# Substitutions in a minibinder against ribosomal protein S8

The target was ribosomal protein S8 from saccharomyceta.

Target sequence: MSLVNLGHFCSHLQNASRSRLSITSIMPSKLHLGIALALQDQGFISSVTRGDTAGPDAEETPTTRENIARRRLWLSLKYHDNEPVLSGMKLVSKPTKRVHMGVRGLENLAAGKQHDFVQSLGAGEIMLLSTDRGVILEARQAIEMRIGGLLLCRVR

Starting binder sequence: QSEEERRRRRRRLFSKMRARFMMRLAEEAEEAGDEDDDEDELFRVERMLRKYQEFARAMARLQ

This is the structural model for those sequences.
């Protein structure tokens, strides 16, 4: 798990949205895919597809040892009334300080209460976290499943 | 029951099933004995996405 790379991921998506890009690429990793799929599930992006450094695949293209270094994931960004649906992404856990939170803490954040110096979730804001098995969940999903984990980022 | 209420229930169910599916994928990866090779990680990422897309298509057919 690379929180340095996650920080770059967050900045990249925020910059892409502010620049009004229709699509953007990310480096494929277990963490990055998990976050991208969670963003899609929560409605912040419209799709996640396979491609390479030049763009999304026009046709089904197998990944091989010859092309794997060029493979990328492509995200389709969303806009409503000319404003980005994804307006911001900010790390909660940093390389120098990791923040773990259990179900009780997550319930507090969702209920508008601060917990362990982590601010409550605002309107339309989500928190993404990683379980001990590396599965990316949104805070309210995690509460329902009674699972806590490492807080990764806030998305608005 | 209103149509909006049915849509909210469907979204909640789908989100829940998606989370469970992702947990199963993580469990399967542990059983397969993950390697630390970076190239193997990229192949695993693509398998994960493919399995997720198959799941999403199957769920769409149920709606």
């Amino acid at each position: 798990m690379s929180l340095v790379n996650l920080g770059h991921f967050c900045s990249h998506l925020q910059n892409a949205s502010r620049s009004r890009l229709s699509i953007t690429s990310i480096m494929p990793s277990k963490l990055h895919l998990g976050i991208a799929l969670a963003l899609q599930d929560q409605g912040f992006i419209s799709s996640v597809t396979r491609g390479d450094t030049a763009g999304p695949d026009a046709e089904e293209t197998p990944t091989t040892r010859e092309n794997i270094a060029r493979r990328r994931l492509w995200l389709s960004l969303k806009y409503h009334d000319n404003e980005p649906v994804l307006s911001g992404m900010k790390l909660v856990s940093k390389p120098t300080k990791r923040v773990h939170m259990g179900v009780r803490g997550l319930e507090n954040l969702a209920a508008g209460k601060q917990h362990d110096f982590v601010q409550s979730l605002g309107a339309g804001e989500i928190m993404l976290l990683s379980t001990d098995r590396g599965v990316i969940l949104e805070a309210r999903q995690a509460i329902e499943m009674r699972i806590g984990g490492l807080l990764l980022c806030r998305v608005r | 029951q209103s149509e909006e209420e049915r849509r909210r229930r469907r979204r909640r169910l789908f989100s829940k099933m998606r989370a469970r599916f992702m947990m199963r994928l993580a469990e399967e990866a542990e059983e397969a004995g993950d390697e630390d090779d970076d190239e193997d990680e990229l192949f695993r990422v693509e398998r994960m996405l493919r399995k997720y897309q198959e799941f999403a298509r199957a769920m769409a057919r149920l709606q």

All structures and binding effects were computed, not measured.

## Trial 1: A19Y/L42F/V45E

The A19Y/L42F/V45E variant showed no predicted gain or loss, so the starting design remained the incumbent. Binder Y19 reached beyond target M145 to V135 and L137. On the binder's second helix, F42 and E45 both lost target P28, and E45 exchanged packing against target L33 for a hydrogen bond to the K30 backbone. Gains on one helix may have offset losses on the other.

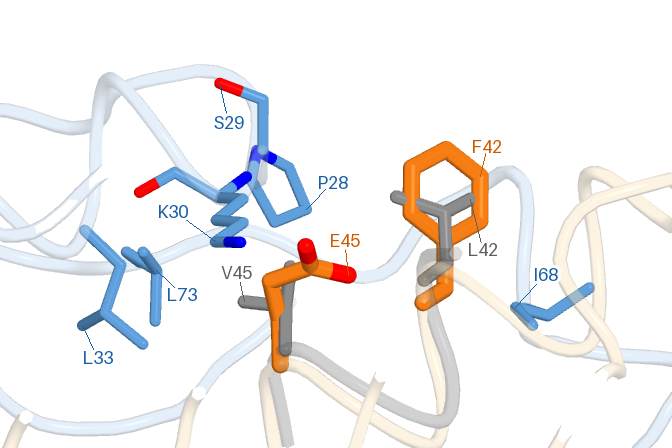
V45E and L42F near target P28, S29, K30, L33 and I68, with old side chains gray, new ones orange and target residues blue. These views use one predicted model apiece and draw its polar contacts as dashes; the description keeps to bonds found in a majority of the models.

## Trial 2: R12K/K16R/E39L

The modelled interaction of the R12K/K16R/E39L variant lost strength against the incumbent, which stayed. Binder K12 only grazed target E144, as R12 had, and R16 preserved the salt bridge to it. In the binder's loop, L39 lay against target R65 and I68 but could not reproduce glutamate's salt bridge to R65. That lost charge pair was a plausible cause, though it was not tested separately.

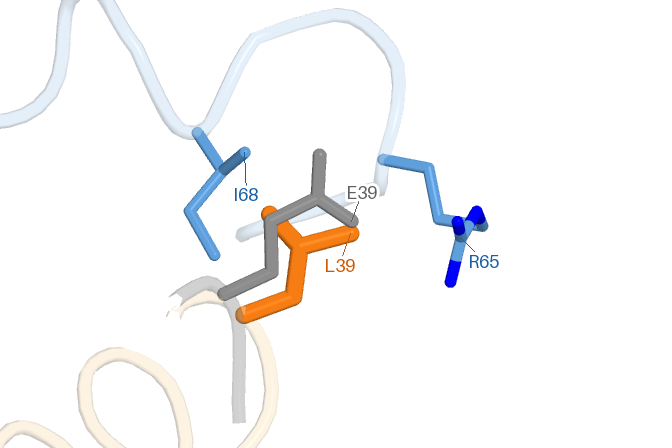
E39L beside target R65 and I68.

## Trial 3: M23F

M23F yielded a binder predicted to be tighter, and it became the incumbent. Methionine, on the first helix, had touched only target V135. Phenylalanine kept that contact and spread across T131, R133, L137, M145 and I147. A broad, rigid ring probably covered this largely nonpolar patch better than a slender, flexible chain. Binder R18 also gained a hydrogen bond to the backbone of target L37.

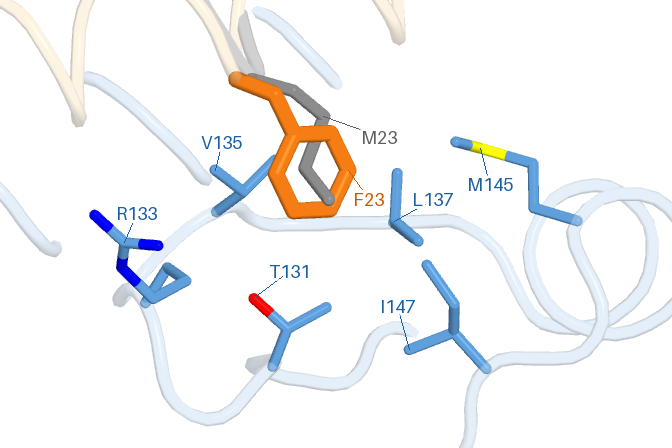
M23F among target T131, R133, V135, L137, M145 and I147.

## Trial 4: F14H

The F14H variant brought neither gain nor loss in predicted binding and was not kept. Binder F14, on the first helix, had only brushed target D41, and histidine made no lasting contact. The position seemed too peripheral for the exchange to matter.

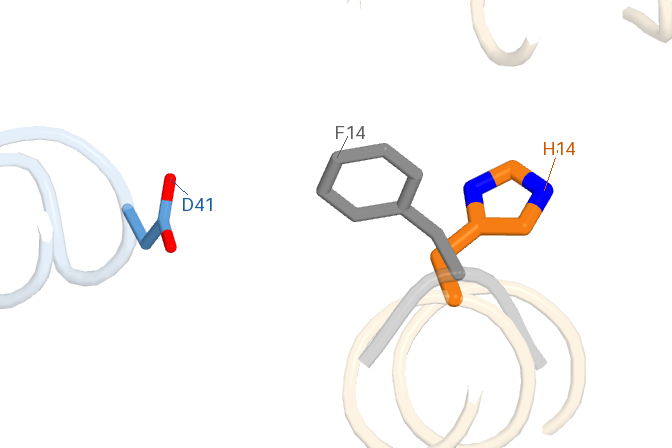
F14H near target D41.

## Trial 5: V45E/Y52I

The computed interaction of the V45E/Y52I variant lost a great deal of strength, and the incumbent stood. Binder E45 again hydrogen-bonded to the target K30 backbone while giving up P28 and L33. Binder I52 kept tyrosine's contact with target L37 and added L33, but E46 lost its salt bridge to target R71.

A carboxylate might suit valine's nonpolar surroundings poorly, yet V45E had been tolerated in trial 1. The large drop could therefore have reflected Y52I or the combination.

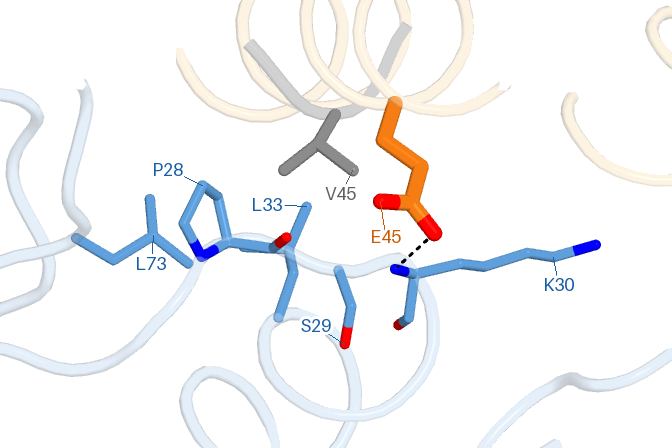
V45E beside target P28, S29, K30 and L33.

## Trial 6: R12T/F23L/F43R

R12T/F23L/F43R yielded a looser binder in the prediction and was discarded. Binder T12 lost arginine's salt bridge to target E144, and L23 reached only V135 of the patch the ring had covered. Binder F43 had rested against target T63, T64, R65 and I68, whereas R43 offered just a hydrogen bond to the T63 backbone. Any of these losses could have contributed.

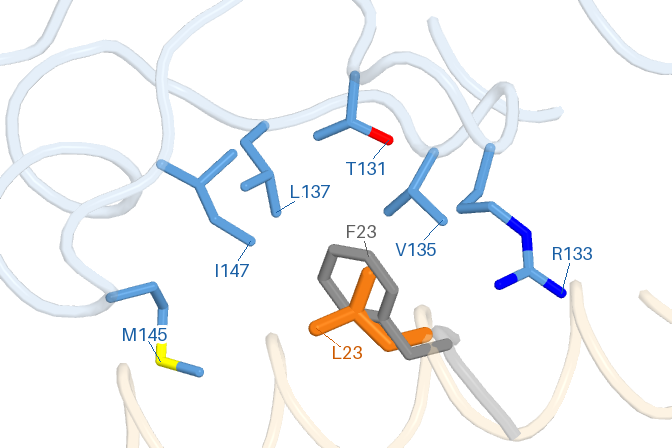
F23L among target T131, R133, V135, L137, M145 and I147.

## Trial 7: E35A/L42V

The E35A/L42V variant was a keeper, predicted to bind better, and both substitutions joined M23F in the incumbent. Binder position 35 had no stable target contact before or after, and V42 met target P28 and I68 just as leucine had. Elsewhere, binder K16 gained target M145 and E41 gained S29, while binder F23 and F43 shed some packing. These contacts did not explain the improvement.

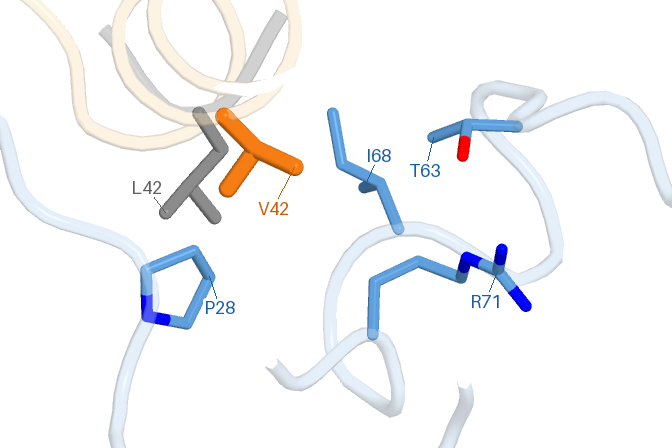
L42V near target P28, T63, I68 and R71.

## Trial 8: A19L/E30K/Y52H

The predicted interaction of the A19L/E30K/Y52H variant kept the strength of the incumbent without displacing it. Binder L19 traded target M145 for L137, and H52 stayed against target L37. E30K replaced a salt bridge to target R133 with a nearby like charge, but binder E27 paired with R133 instead, perhaps cushioning the reversal.

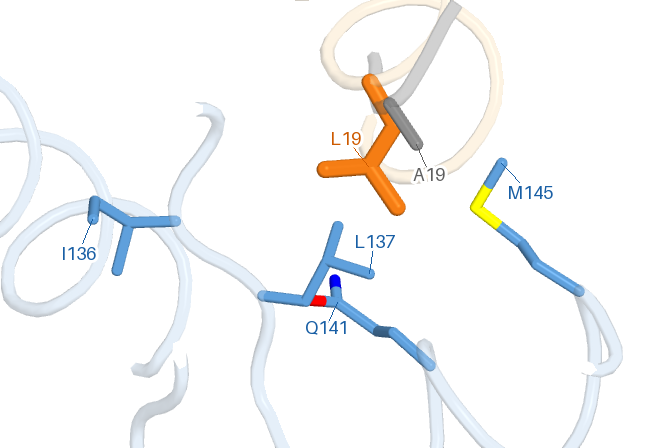
A19L near target I136, L137, Q141 and M145.

## Trial 9: F14H/R18F

F14H/R18F yielded a binder computed to be equivalent to the incumbent and was set aside. Binder H14 remained clear of the target. Binder R18 had formed a salt bridge to target D41 and a hydrogen bond to the L37 backbone, whereas F18 lay against L37, A38 and D41. The added packing may have made up for the lost polar bonds.

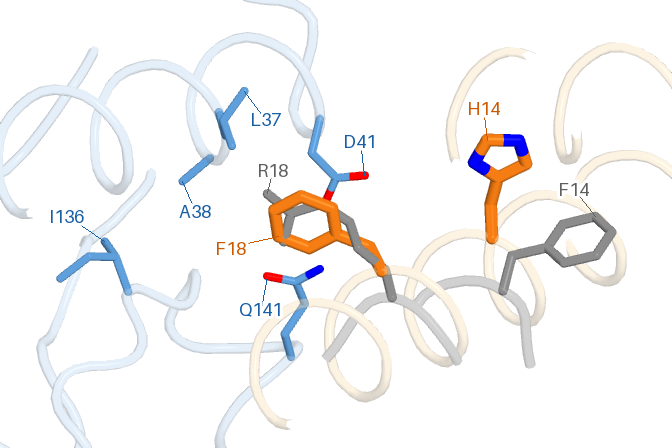
R18F and F14H with target L37, A38, D41, I136 and Q141.

## Trial 10: R18F

The R18F variant gave no gain and no loss in modelled affinity, leaving the incumbent in place. The ring again replaced arginine's polar bonds with packing against target L37, A38 and D41, and binder M22 again picked up target L37. This suggested that F14H had masked nothing in the previous trial.

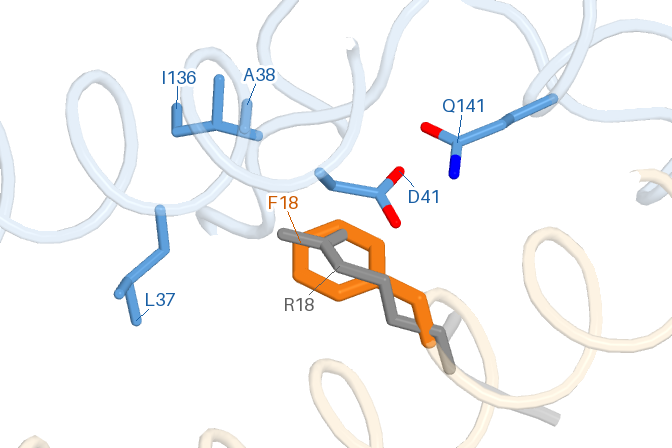
R18F near target L37, A38 and D41.

## Trial 11: E46H

The interaction made by the E46H variant was predicted to weaken sharply, and the incumbent stayed. Binder E46, on the second helix, had formed salt bridges to target R50 and R71 and a hydrogen bond to T63. With histidine there, the binder shifted on the target, and H46 met L37 and hydrogen-bonded to D41 instead. A mostly neutral ring is a poor replacement for a carboxylate between arginines, so the glutamate probably helped fix the binder's position.

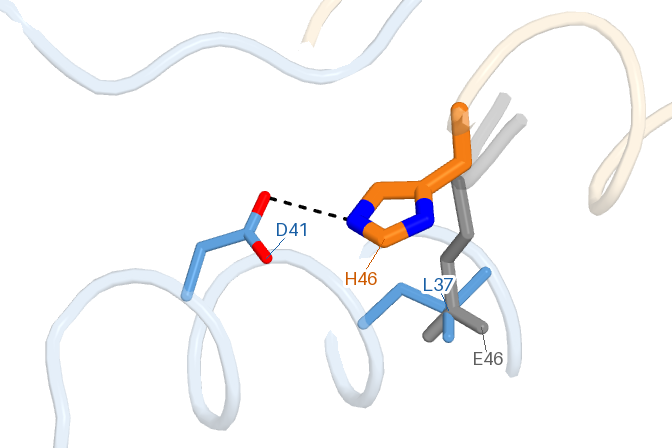
E46H with target L37 and D41, the old binder laid onto the new pose.

## Trial 12: F14H

F14H, applied to the incumbent that now carried E35A/L42V, yielded equivalent predicted binding and was not adopted. Neither ring held a contact with the target. A new salt bridge elsewhere, from binder D40 to target R65, brought no evident benefit.

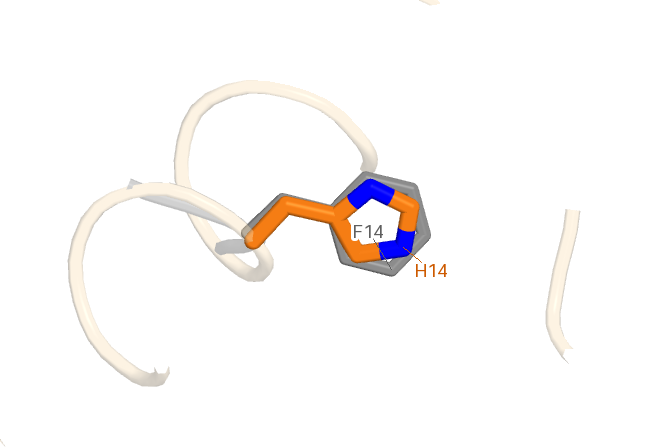
F14H, with no target residue close enough to draw.

## Trial 13: F23L/L49E

The F23L/L49E variant was dropped, being predicted to bind far worse. Binder L23 retained target V135 but lost T131 and R133. On the second helix, L49 had nestled against target L33, V48 and T49, of which E49 kept only L33. Placing a charge against nonpolar surface carries a desolvation cost, which plausibly compounded the loss of the ring, although neither substitution was tested alone.

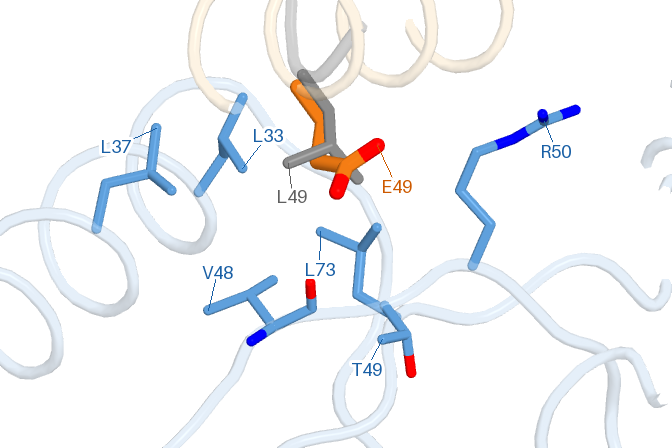
L49E near target L33, V48, T49 and R50.

## Trial 14: R18K/F23Y/V45W

The modelled interaction of the R18K/F23Y/V45W variant fell far below that of the incumbent, which was retained. Binder K18 kept the salt bridge to target D41 but lost the bond to the L37 backbone. Binder Y23 added target I147 and a hydrogen bond to D132, while W45 left target K30 and L33 for I68, R71 and L73.

More contacts did not make a better design. Tryptophan may have been too bulky, or the tyrosine hydroxyl costly to bury, but the cause remained unresolved.

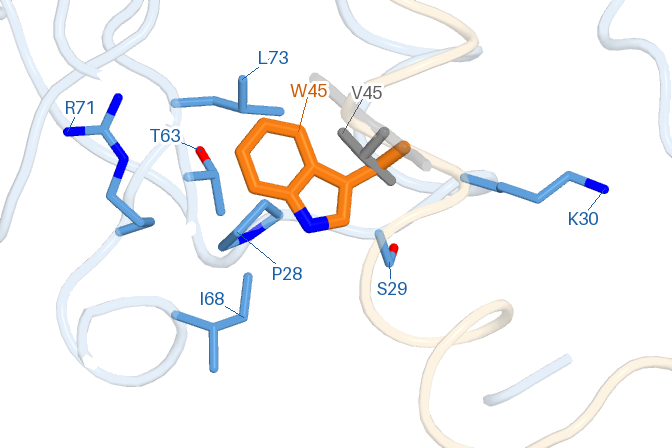
V45W among target P28, S29, K30, I68, R71 and L73.

## Trial 15: F14H/S15T/G33E

F14H/S15T/G33E yielded a binder expected to be tighter, and all three substitutions entered the incumbent. Binder T15 packed against target Q141 and E144, where serine had hydrogen-bonded to Q141. Binder H14 only skimmed target D41, and position 33 stayed out of contact.

Because F14H alone had been neutral, the other two were likelier contributors. Threonine's extra methyl may have improved the fit, and replacing glycine may have steadied the first helix.

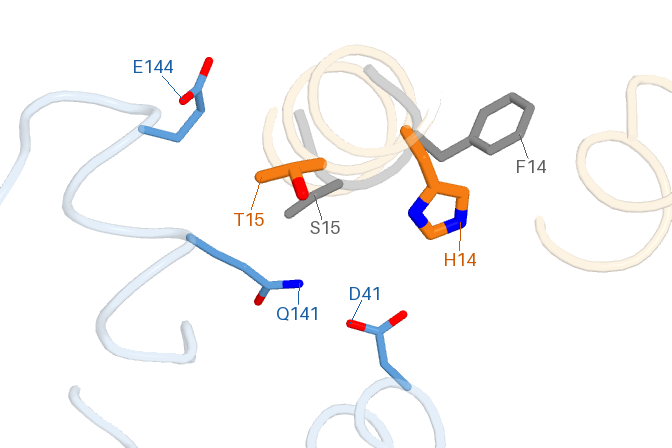
S15T and F14H beside target D41, Q141 and E144.

## Trial 16: M59V

The M59V variant neither gained nor lost predicted affinity and was left out. Binder position 59, near the end of the second helix, made no persistent target contact with either side chain, consistent with the unchanged result.

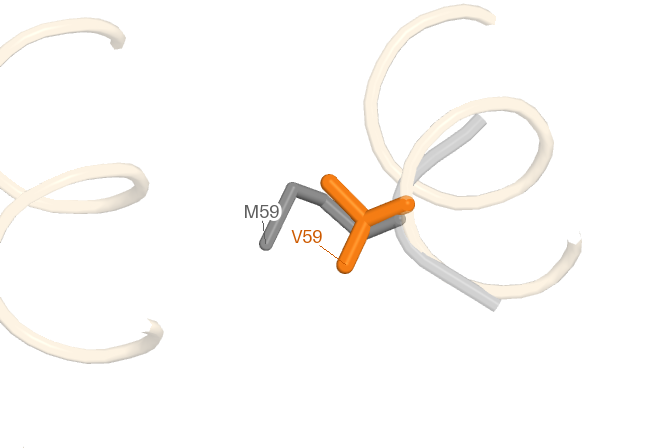
M59V, with no target residue near enough to show.

## Trial 17: R18Y

The computed interaction of the R18Y variant matched the incumbent's in strength, so arginine stayed. Binder Y18 gave up the salt bridge and backbone hydrogen bond and leaned against target D41, L137 and Q141, while binder H14 hydrogen-bonded to D41. As with phenylalanine, aromatic packing appeared to be an even trade.

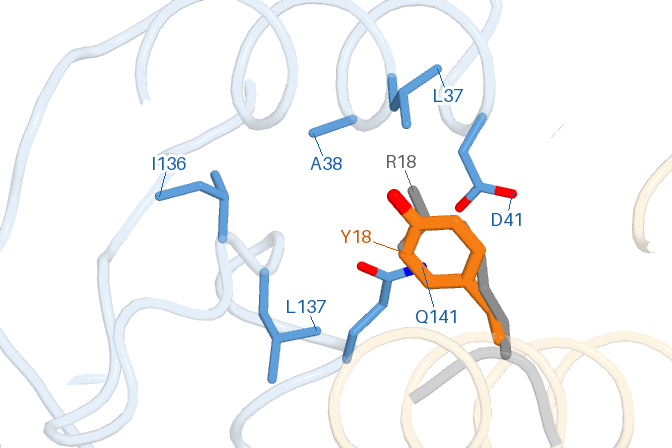
R18Y near target L37, D41, L137 and Q141.

## The design carrying F14H/S15T/M23F/G33E/E35A/L42V

The incumbent from trial 15 was the best design overall. It was predicted to bind far better than the starting design, and its interface was modelled with confidence.

Final binder sequence: QSEEERRRRRRRLHTKMRARFMFRLAEEAEEAEDADDDEDEVFRVERMLRKYQEFARAMARLQ

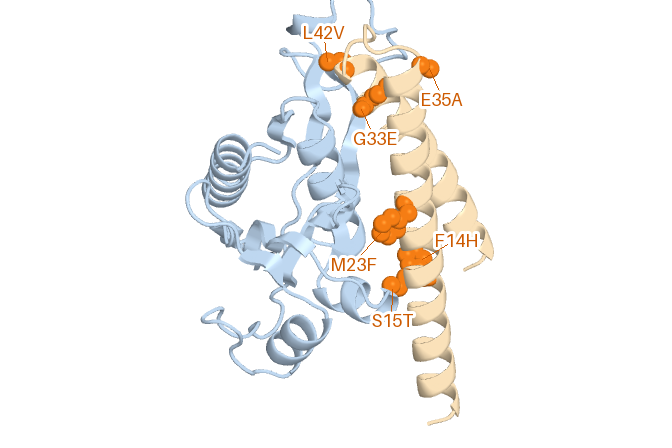
The whole final complex, with the target pale blue, the binder pale orange and the side chains that differ from the start as orange spheres.

## What the predictions favored

On the binder's first helix, the predictions favored phenylalanine at 23 against target T131, R133 and V135, the only gain traced to a single substitution. The best design also placed T15 against target Q141 and E144, and paired binder K16, R18 and E30 with target E144, D41 and R133, respectively. Position 18 accepted aromatic rings equally well, and the single substitutions at 14 and 59 mattered little.

On the second helix, they favored glutamate at 46, bridging target R50 and R71, flanked by nonpolar side chains. Binder V42 and V45 sat at target P28, F43 along target T63, T64 and I68, and L49 against target L33 and V48.

The clearest change to avoid was losing the carboxylate at binder position 46. Leucine or tyrosine at 23, leucine at 39, arginine at 43, tryptophan at 45, glutamate at 49 and the V45E/Y52I pair also appeared in designs predicted to be weaker. Each of those designs carried several substitutions, so the individual effects remained uncertain.